User: Which surface does this nanobody cover on the glutaredoxin domain-containing protein from Wallemia ichthyophaga?

Target: MSEAESFIDSMLSHHLIAVVVYSSIPACQAVLDNISLLQIRSKDLVILDLDEFDGEEATELRQYLYKITHRYDMPFVFFRGTDIPSVYGVDKGDFYFSELQQQLYRNGRQ

Starting nanobody: QVQLQESGGGLVQPGGSLRLSCAASGTLIEFNTVGWYRQAPGKERELVASILPLGSTSYAESVEGRFTISRDNVKNTLYLQMNSLKPEDTAMYYCRDLKFGSWGQGTQVTVSS

Structure prediction before any mutation:
Amino acid sequence: MSEAESFIDSMLSHHLIAVVVYSSIPACQAVLDNISLLQIRSKDLVILDLDEFDGEEATELRQYLYKITHRYDMPFVFFRGTDIPSVYGVDKGDFYFSELQQQLYRNGRQ
Amino acid sequence: QVQLQESGGGLVQPGGSLRLSCAASGTLIEFNTVGWYRQAPGKERELVASILPLGSTSYAESVEGRFTISRDNVKNTLYLQMNSLKPEDTAMYYCRDLKFGSWGQGTQVTVSS
Repeated sequence: MSEAESFIDSMLSHHLIAVVVYSSIPACQAVLDNISLLQIRSKDLVILDLDEFDGEEATELRQYLYKITHRYDMPFVFFRGTDIPSVYGVDKGDFYFSELQQQLYRNGRQ
Repeated sequence: QVQLQESGGGLVQPGGSLRLSCAASGTLIEFNTVGWYRQAPGKERELVASILPLGSTSYAESVEGRFTISRDNVKNTLYLQMNSLKPEDTAMYYCRDLKFGSWGQGTQVTVSS
């Protein structure tokens, strides 16, 4: 298991919600903006910005994300370690806001 | 809410050593880019050292080789080991989450003979 794979597994196991973005991509920023409206506790939310990493590290992280989700499109949103794949042709910000709001209500967050 | 509390500052002679601590709550520093800044009187805050989520470190040229940033993920605490201290290292030292950073209260380091 590579360092990148171990990091992602650990990140997903420690956070209720994990969001992986390239901050330079407008669709990712739209999702971040909408998720911020849910006021998720900081202990429950992690945002991993691949733009912070060098190209090789970012590639390794993204390759592992593909292995576990079978998709490359940004952003990734995970709830309890499982990705919430978006539906083709929808506004990702609205989609992930609605999905997370539903999950948070149904599951009672801590 | 993310809270950061610096400690470990003090008065030390040139050539001495200090270890600063930053206890974090409300976030896990293991998964965030975190670092130390300092501010001397009359100067702007400057980044002294940072550590990325995967462990890569970066240092200001003025402290490289003398300061070491590290973290303890069990205690959720960031450290700055400062060796070979010089009078120009005198400043208030702050830790910060560089992505979602709020400032802590800081800890004073004074290096004088």

Reply: It covers a helical face bearing the target's Phe7, Ser10, Met11 and His14, the stretch from Ser42 to Ile47, and a patch around Glu52 and Phe53. All structures and binding outcomes here are predictions, with no experimental data behind them. Nanobody numbering is sequential, and each design makes its replacements in the best design so far.

User: Summarise what the binder replacements Thr27→Ala and Leu28→Val do to binding.

Reply: Predicted binding is greatly reduced. In CDR1, Thr27 only grazes the target's Ser42, while Leu28 rests against its His14. The new design has no reliable pose. Valine may be too short to reach the histidine, but either replacement could be responsible.

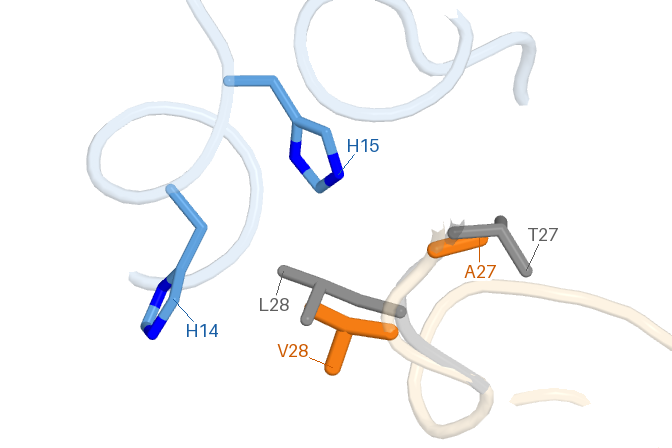
Leu28→Val and Thr27→Ala near the target's His14 and His15, with old side chains gray, new ones orange and target residues blue. These views use one predicted model apiece and draw its polar contacts as dashes; the description keeps to bonds found in a majority of the models.

User: Does Phe31→Asn leave affinity intact?

Reply: No, predicted affinity drops sharply. This CDR1 ring lies against the target's Phe7, Ser10, Met11, His14 and His15, and with asparagine the binder finds no convincing placement. A small polar amide probably cannot cover that broad, partly hydrophobic surface.

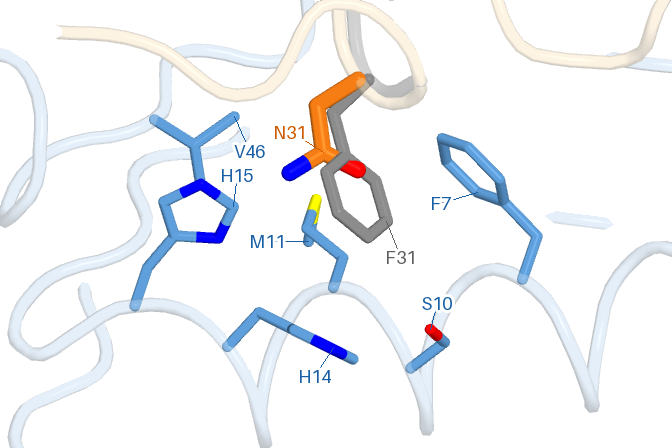
Phe31→Asn, overlaid on the earlier pose, with the target's Phe7, Met11 and His14.

User: Can I order Gly26→Gln, Pro53→Met and Leu54→Arg without worrying about losing binding?

Reply: No, binding is expected to fall steeply. Gly26 in CDR1 hydrogen-bonds through its backbone to the target's Ser42 and Lys43. In CDR2, Pro53 and Leu54 both meet the target's Phe7 and Phe53. The new pose is uncertain; a charged arginine may suit those rings poorly.

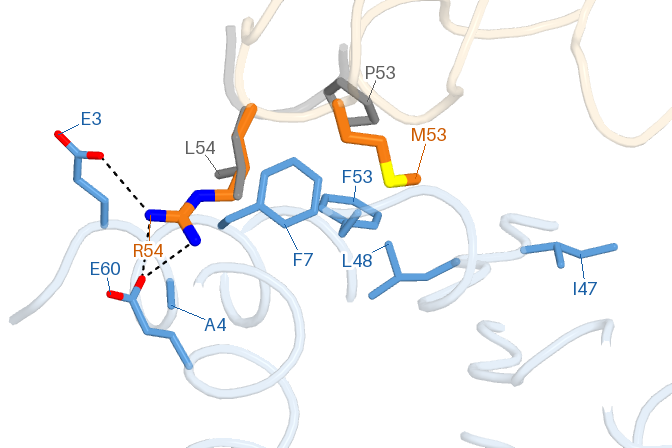
Leu54→Arg and Pro53→Met near the target's Glu3, Phe7 and Phe53.

User: Do Thr33→Gln, Pro53→Thr and Leu54→Gly weaken or strengthen the grip?

Reply: They weaken the predicted grip greatly, leaving no dependable pose. Thr33 in CDR1 hydrogen-bonds to the target's Glu52, and glutamine may be too long to do likewise. Glycine also removes the side chain that covers the target's Glu3, Phe7 and Phe53.

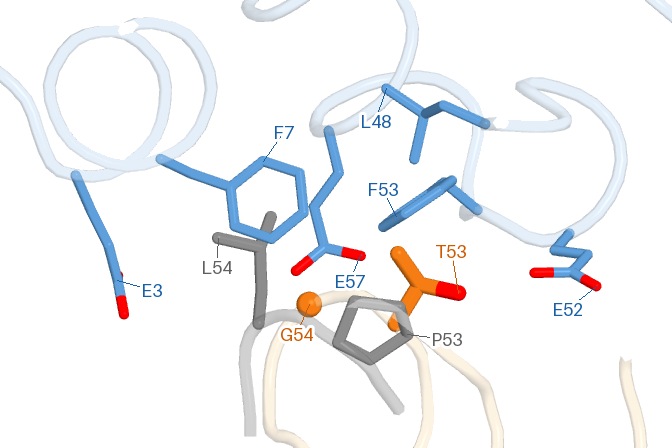
Leu54→Gly and Pro53→Thr, overlaid on the earlier pose, with the target's Phe7 and Phe53.

User: Does a design with Phe31→Ile, Leu52→Phe and Leu54→Tyr bind less well than the best design so far?

Reply: Yes, far less well in the prediction, and its placement is unclear. Isoleucine lacks the flat face that Phe31 lays on the target's helix. The new CDR2 rings may crowd the interface, although Leu52 only skims the target's Glu52.

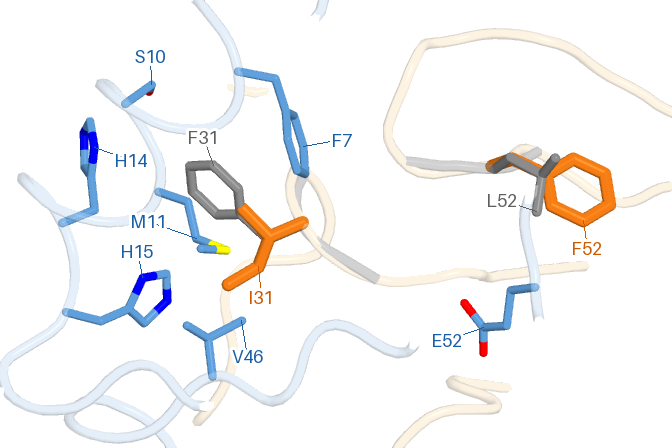
Phe31→Ile and Leu52→Phe, overlaid on the earlier pose, with the target's Phe7, Met11 and Glu52.

User: Do Gly26→Thr, Leu28→Asp and Phe31→Ser make the binder less effective?

Reply: Yes, it is predicted to bind far less effectively, with no settled pose. Both hydrophobic side chains against the target's His14 become small and polar, which plausibly strips away packing. Threonine could also strain the backbone at binder position 26.

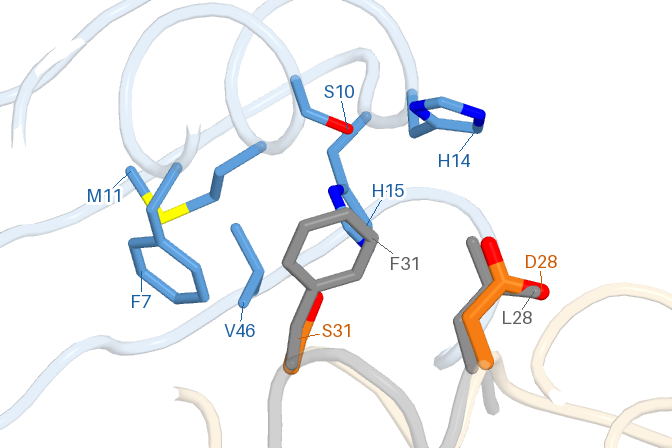
Phe31→Ser and Leu28→Asp, overlaid on the earlier pose, with the target's Met11, His14 and His15.

User: What is the binding consequence of Pro53→Phe and Leu54→Lys?

Reply: A large predicted loss. The original pair nestles against the target's Phe7 and Phe53, whereas the new pair yields no trustworthy arrangement. Proline restricts its backbone, so replacing it may reshape the loop, while lysine brings charge to a greasy patch.

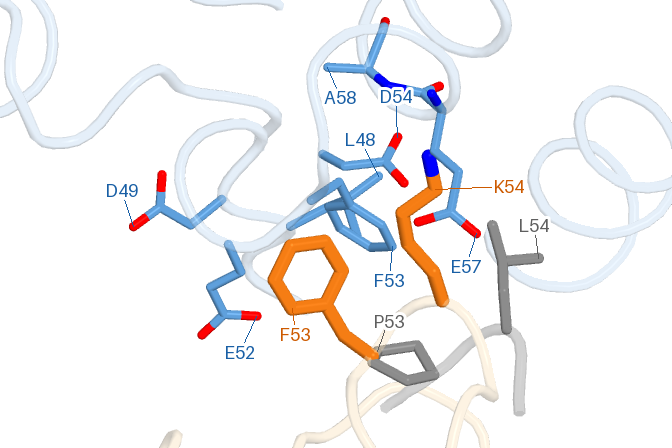
Leu54→Lys and Pro53→Phe, overlaid on the earlier pose, with the target's Leu48, Phe53 and Glu57.

User: Does affinity survive Ser56→Tyr and Phe100→Met?

Reply: No, computed affinity falls a long way, and the pose becomes doubtful. Ser56 in CDR2 merely brushes the target's Glu57, while Phe100 in CDR3 leans on its Ile47. Flexible methionine may substitute poorly for a rigid ring, though the tyrosine could also interfere.

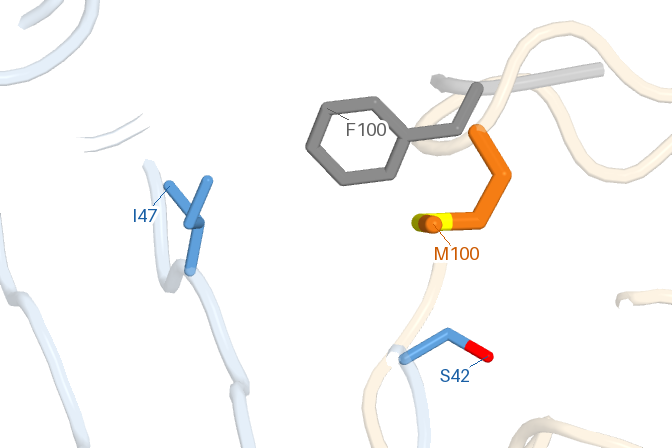
Phe100→Met beside the target's Ser42 and Ile47.

User: Can I order Thr27→Tyr, Leu54→Ile and Lys99→Tyr and expect to keep binding?

Reply: No, binding is predicted to drop heavily. Lys99 in CDR3 forms a salt bridge with the target's Glu52 and a hydrogen bond to its Ile47 backbone. Tyrosine cannot make that bridge, and isoleucine branches differently from Leu54. Without a credible new pose, the cause stays open.

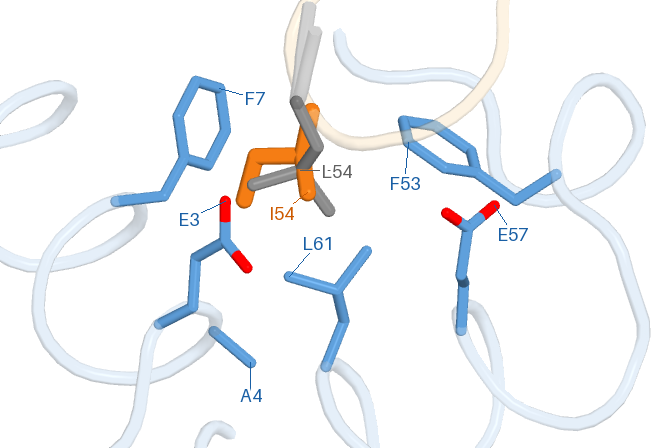
Leu54→Ile among the target's Phe7, Phe53 and Leu61.

User: Does Lys99→Thr weaken or strengthen the grip?

Reply: It strengthens the predicted grip greatly, and this becomes the best design so far. The salt bridge and hydrogen bond disappear, and threonine packs against the target's Ile47 instead. A compact side chain may fit beside this strand better than a long, charged one that is costly to immobilise and shield from water.

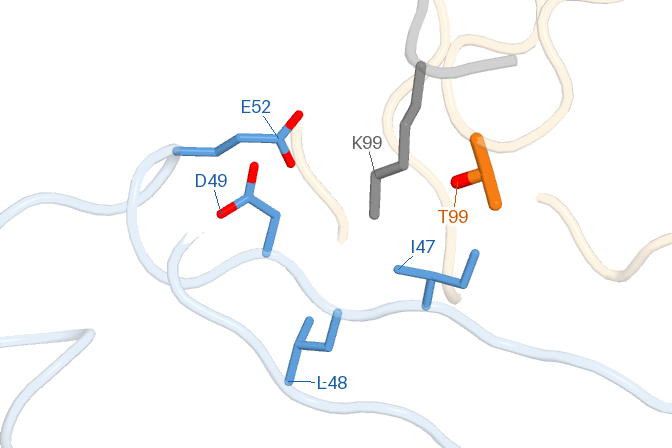
Lys99→Thr beside the target's Ile47 and Glu52.

User: With Thr99 carried forward, does Thr27→Asn bind less well?

Reply: Yes, the prediction is much worse. Threonine's light touch on the target's Ser42 gives way to no lasting contact. So small a change in contacts does not explain the loss; an effect on the shape of CDR1 is possible.

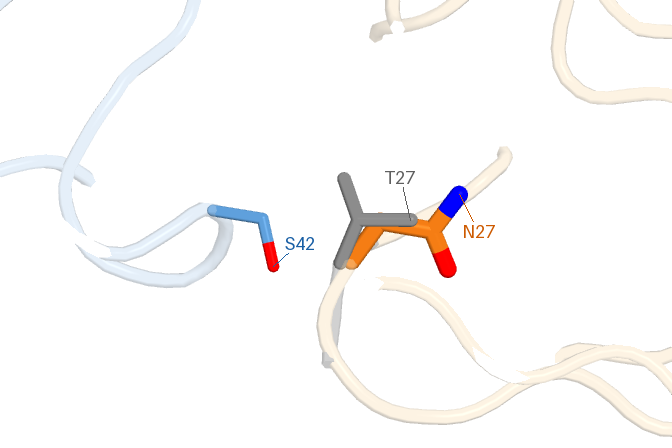
Thr27→Asn near the target's Ser42.

User: Do Gly26→Glu and Phe31→Tyr render the binder less effective?

Reply: Yes, modelled binding is far poorer, and no pose is well supported. Glutamate adds bulk and charge where the binder's backbone meets the target's Ser42 and Lys43. Tyrosine keeps the ring that covers the helix but adds a hydroxyl. This design cannot separate their effects.

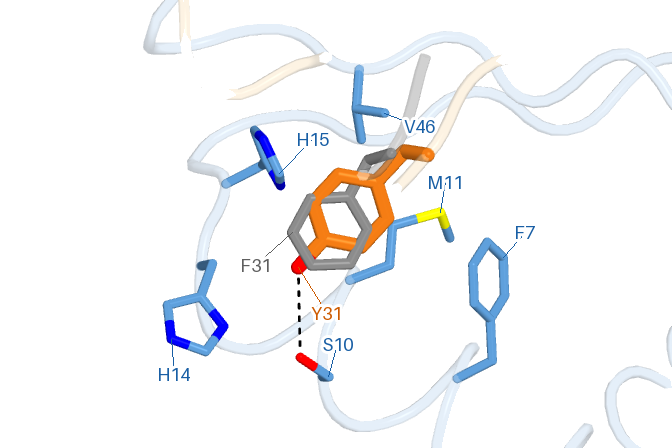
Phe31→Tyr against the target's Phe7, Ser10, Met11 and His14.

User: Summarise the effect of Pro53→Gly and Ser56→Asp.

Reply: Predicted binding is much reduced, with the placement unresolved. Glycine removes proline's packing against the target's Phe7 and Phe53 and probably loosens CDR2. Aspartate may also be repelled by the target's Glu57, which Ser56 just reaches.

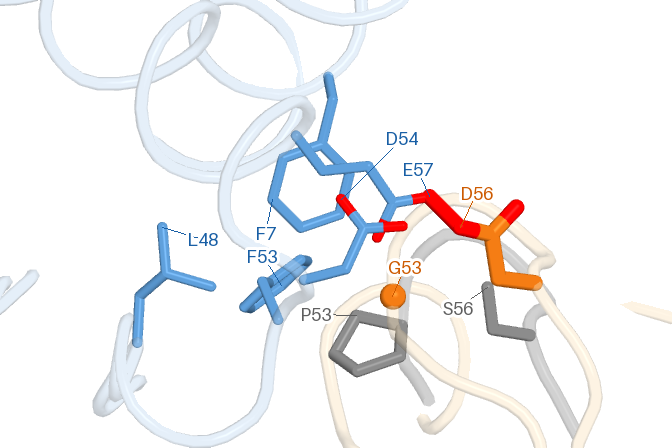
Pro53→Gly and Ser56→Asp near the target's Phe53, Asp54 and Glu57.

User: Do Thr27→Tyr and Phe100→His leave affinity intact?

Reply: No, predicted affinity drops substantially. In the best design so far, Phe100 sits against the target's Ser42 and Leu45; the more polar histidine scarcely reaches Ser42. Tyr27 gains packing on that serine, but Gly26 loses its hydrogen bond to it, and Thr99 leaves the target's Ile47. The added contact apparently cannot offset these losses.

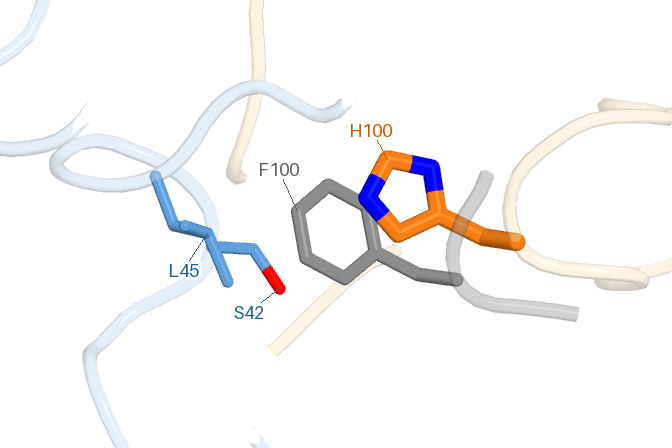
Phe100→His beside the target's Ser42 and Leu45.

User: Can I order Phe31→Leu and Leu54→Ile without risking binding?

Reply: No, a large drop is expected, and the pose is unreliable. Phe31 covers the target's helix, while Leu54 now reaches its Leu61 as well as Glu3, Phe7 and Phe53. Both replacements stay hydrophobic, which suggests that shape matters at one or both positions.

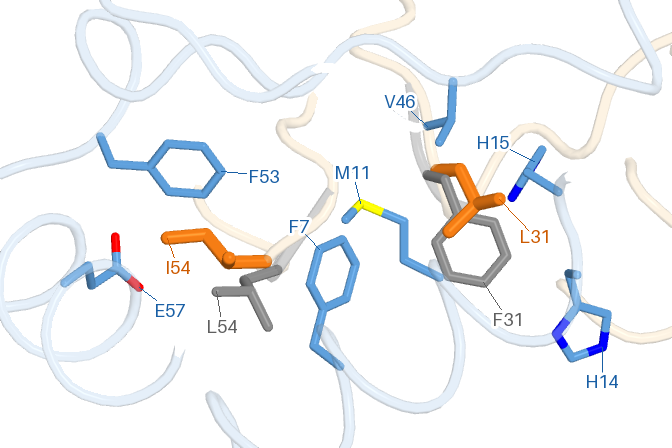
Phe31→Leu and Leu54→Ile, overlaid on the earlier pose, with the target's Phe7, Met11 and Phe53.

User: Do Gly26→Gln, Glu30→Leu and Thr33→Asn loosen or tighten the grip?

Reply: They loosen the predicted grip considerably, and no clear pose emerges. Glu30 in CDR1 has only glancing contact with the target's Phe7. The other replacements could disturb hydrogen bonds, from Gly26 to the target's Ser42 and Lys43 and from Thr33 to its Glu52.

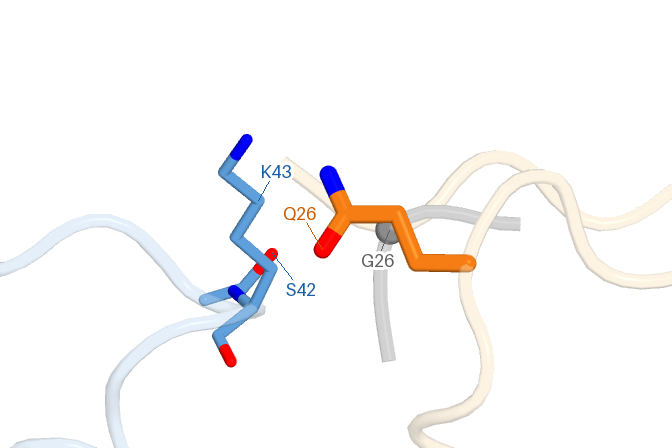
Gly26→Gln, overlaid on the earlier pose, with the target's Ser42 and Lys43.

User: Does a design with Gly26→Asn, Phe31→Tyr and Ser56→Lys bind less well?

Reply: No, it is predicted to bind better and becomes the best design so far. Asn26 keeps the backbone hydrogen bonds, perhaps because asparagine tolerates glycine-like conformations. Tyr31 still covers the target's Phe7, Ser10, Met11 and His15, and adds hydrogen bonds to Ser10 and His14. Lys56 lightly touches the target's acidic Asp54 and Glu57, while Thr99 loses its contact with the target's Ile47.

No single replacement can take the credit. Tyr31 can evidently be accommodated, so its earlier poor showing may reflect the accompanying Glu26.

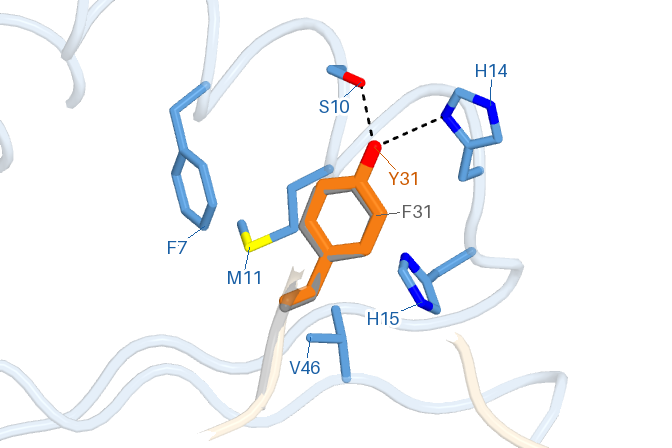
Phe31→Tyr with the target's Ser10, Met11, His14 and His15.

User: Building on that design, do Tyr31→Arg and Phe100→Val make binding less effective?

Reply: Yes, far less effective by prediction, with no secure placement. Arginine puts a flexible, charged chain where Tyr31 lies on the target's helix. Valine may be too short to replace Phe100 against the target's Ser42 and Leu45.

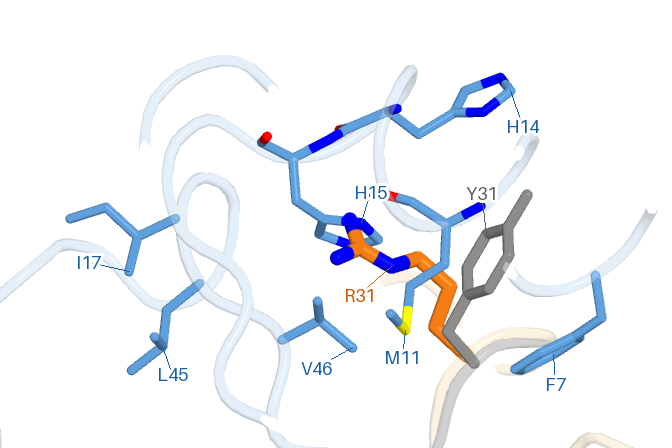
Tyr31→Arg, overlaid on the earlier pose, with the target's Phe7, Met11 and His14.

User: What do Leu52→Ile and Ser58→Asn mean for binding?

Reply: Predicted binding is enhanced, and both CDR2 replacements are kept. Leu52 by now packs against the target's Glu52; isoleucine does too and also reaches its Phe53. Leu54 gains contact with the target's Glu57. Neither Ser58 nor Asn58 holds a steady contact, so closer packing around Ile52 is a plausible explanation, though it is not tested alone.

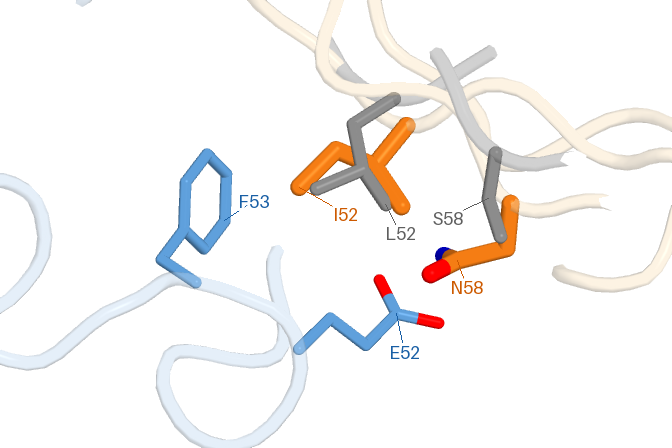
Leu52→Ile and Ser58→Asn, with the target's Glu52 and Phe53.

User: Which design is best overall?

Reply: This latest one, which carries Gly26→Asn, Phe31→Tyr, Leu52→Ile, Ser56→Lys, Ser58→Asn and Lys99→Thr. It is predicted to bind far better than the start, and its modelled interface is confident.

Final nanobody: QVQLQESGGGLVQPGGSLRLSCAASNTLIEYNTVGWYRQAPGKERELVASIIPLGKTNYAESVEGRFTISRDNVKNTLYLQMNSLKPEDTAMYYCRDLTFGSWGQGTQVTVSS

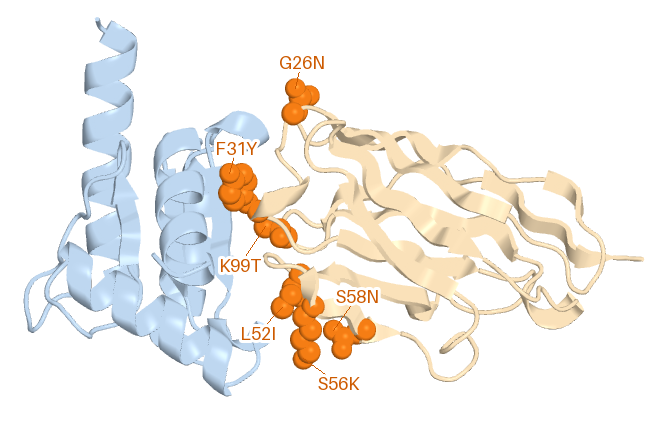
The whole final complex, with the target pale blue, the binder pale orange and side chains that differ from the start as orange spheres.

User: What does this target want from a binder?

Reply: The predictions favor an aromatic ring at binder position 31 over the target's Phe7, Ser10 and Met11, with tyrosine adding hydrogen bonds and Leu28 alongside on the target's His14. In CDR2, they favor compact hydrophobic residues, Ile52, Pro53 and Leu54, around the target's Phe53, with the latter two also covering its Phe7.

Elsewhere, they favor glycine or asparagine at binder position 26 for backbone bonds to the target's Ser42 and Lys43, Thr33 for a hydrogen bond to its Glu52, and Phe100 against its Ser42 and Leu45. Threonine is preferred to lysine at binder position 99, even at the cost of a salt bridge.

The clearest replacements to avoid are asparagine at binder positions 27 and 31. Designs that give up the ring at 31 or 100, or alter Thr33, Pro53 or Leu54, also fare poorly, though nearly all carry several replacements, so those warnings are less certain for any one position.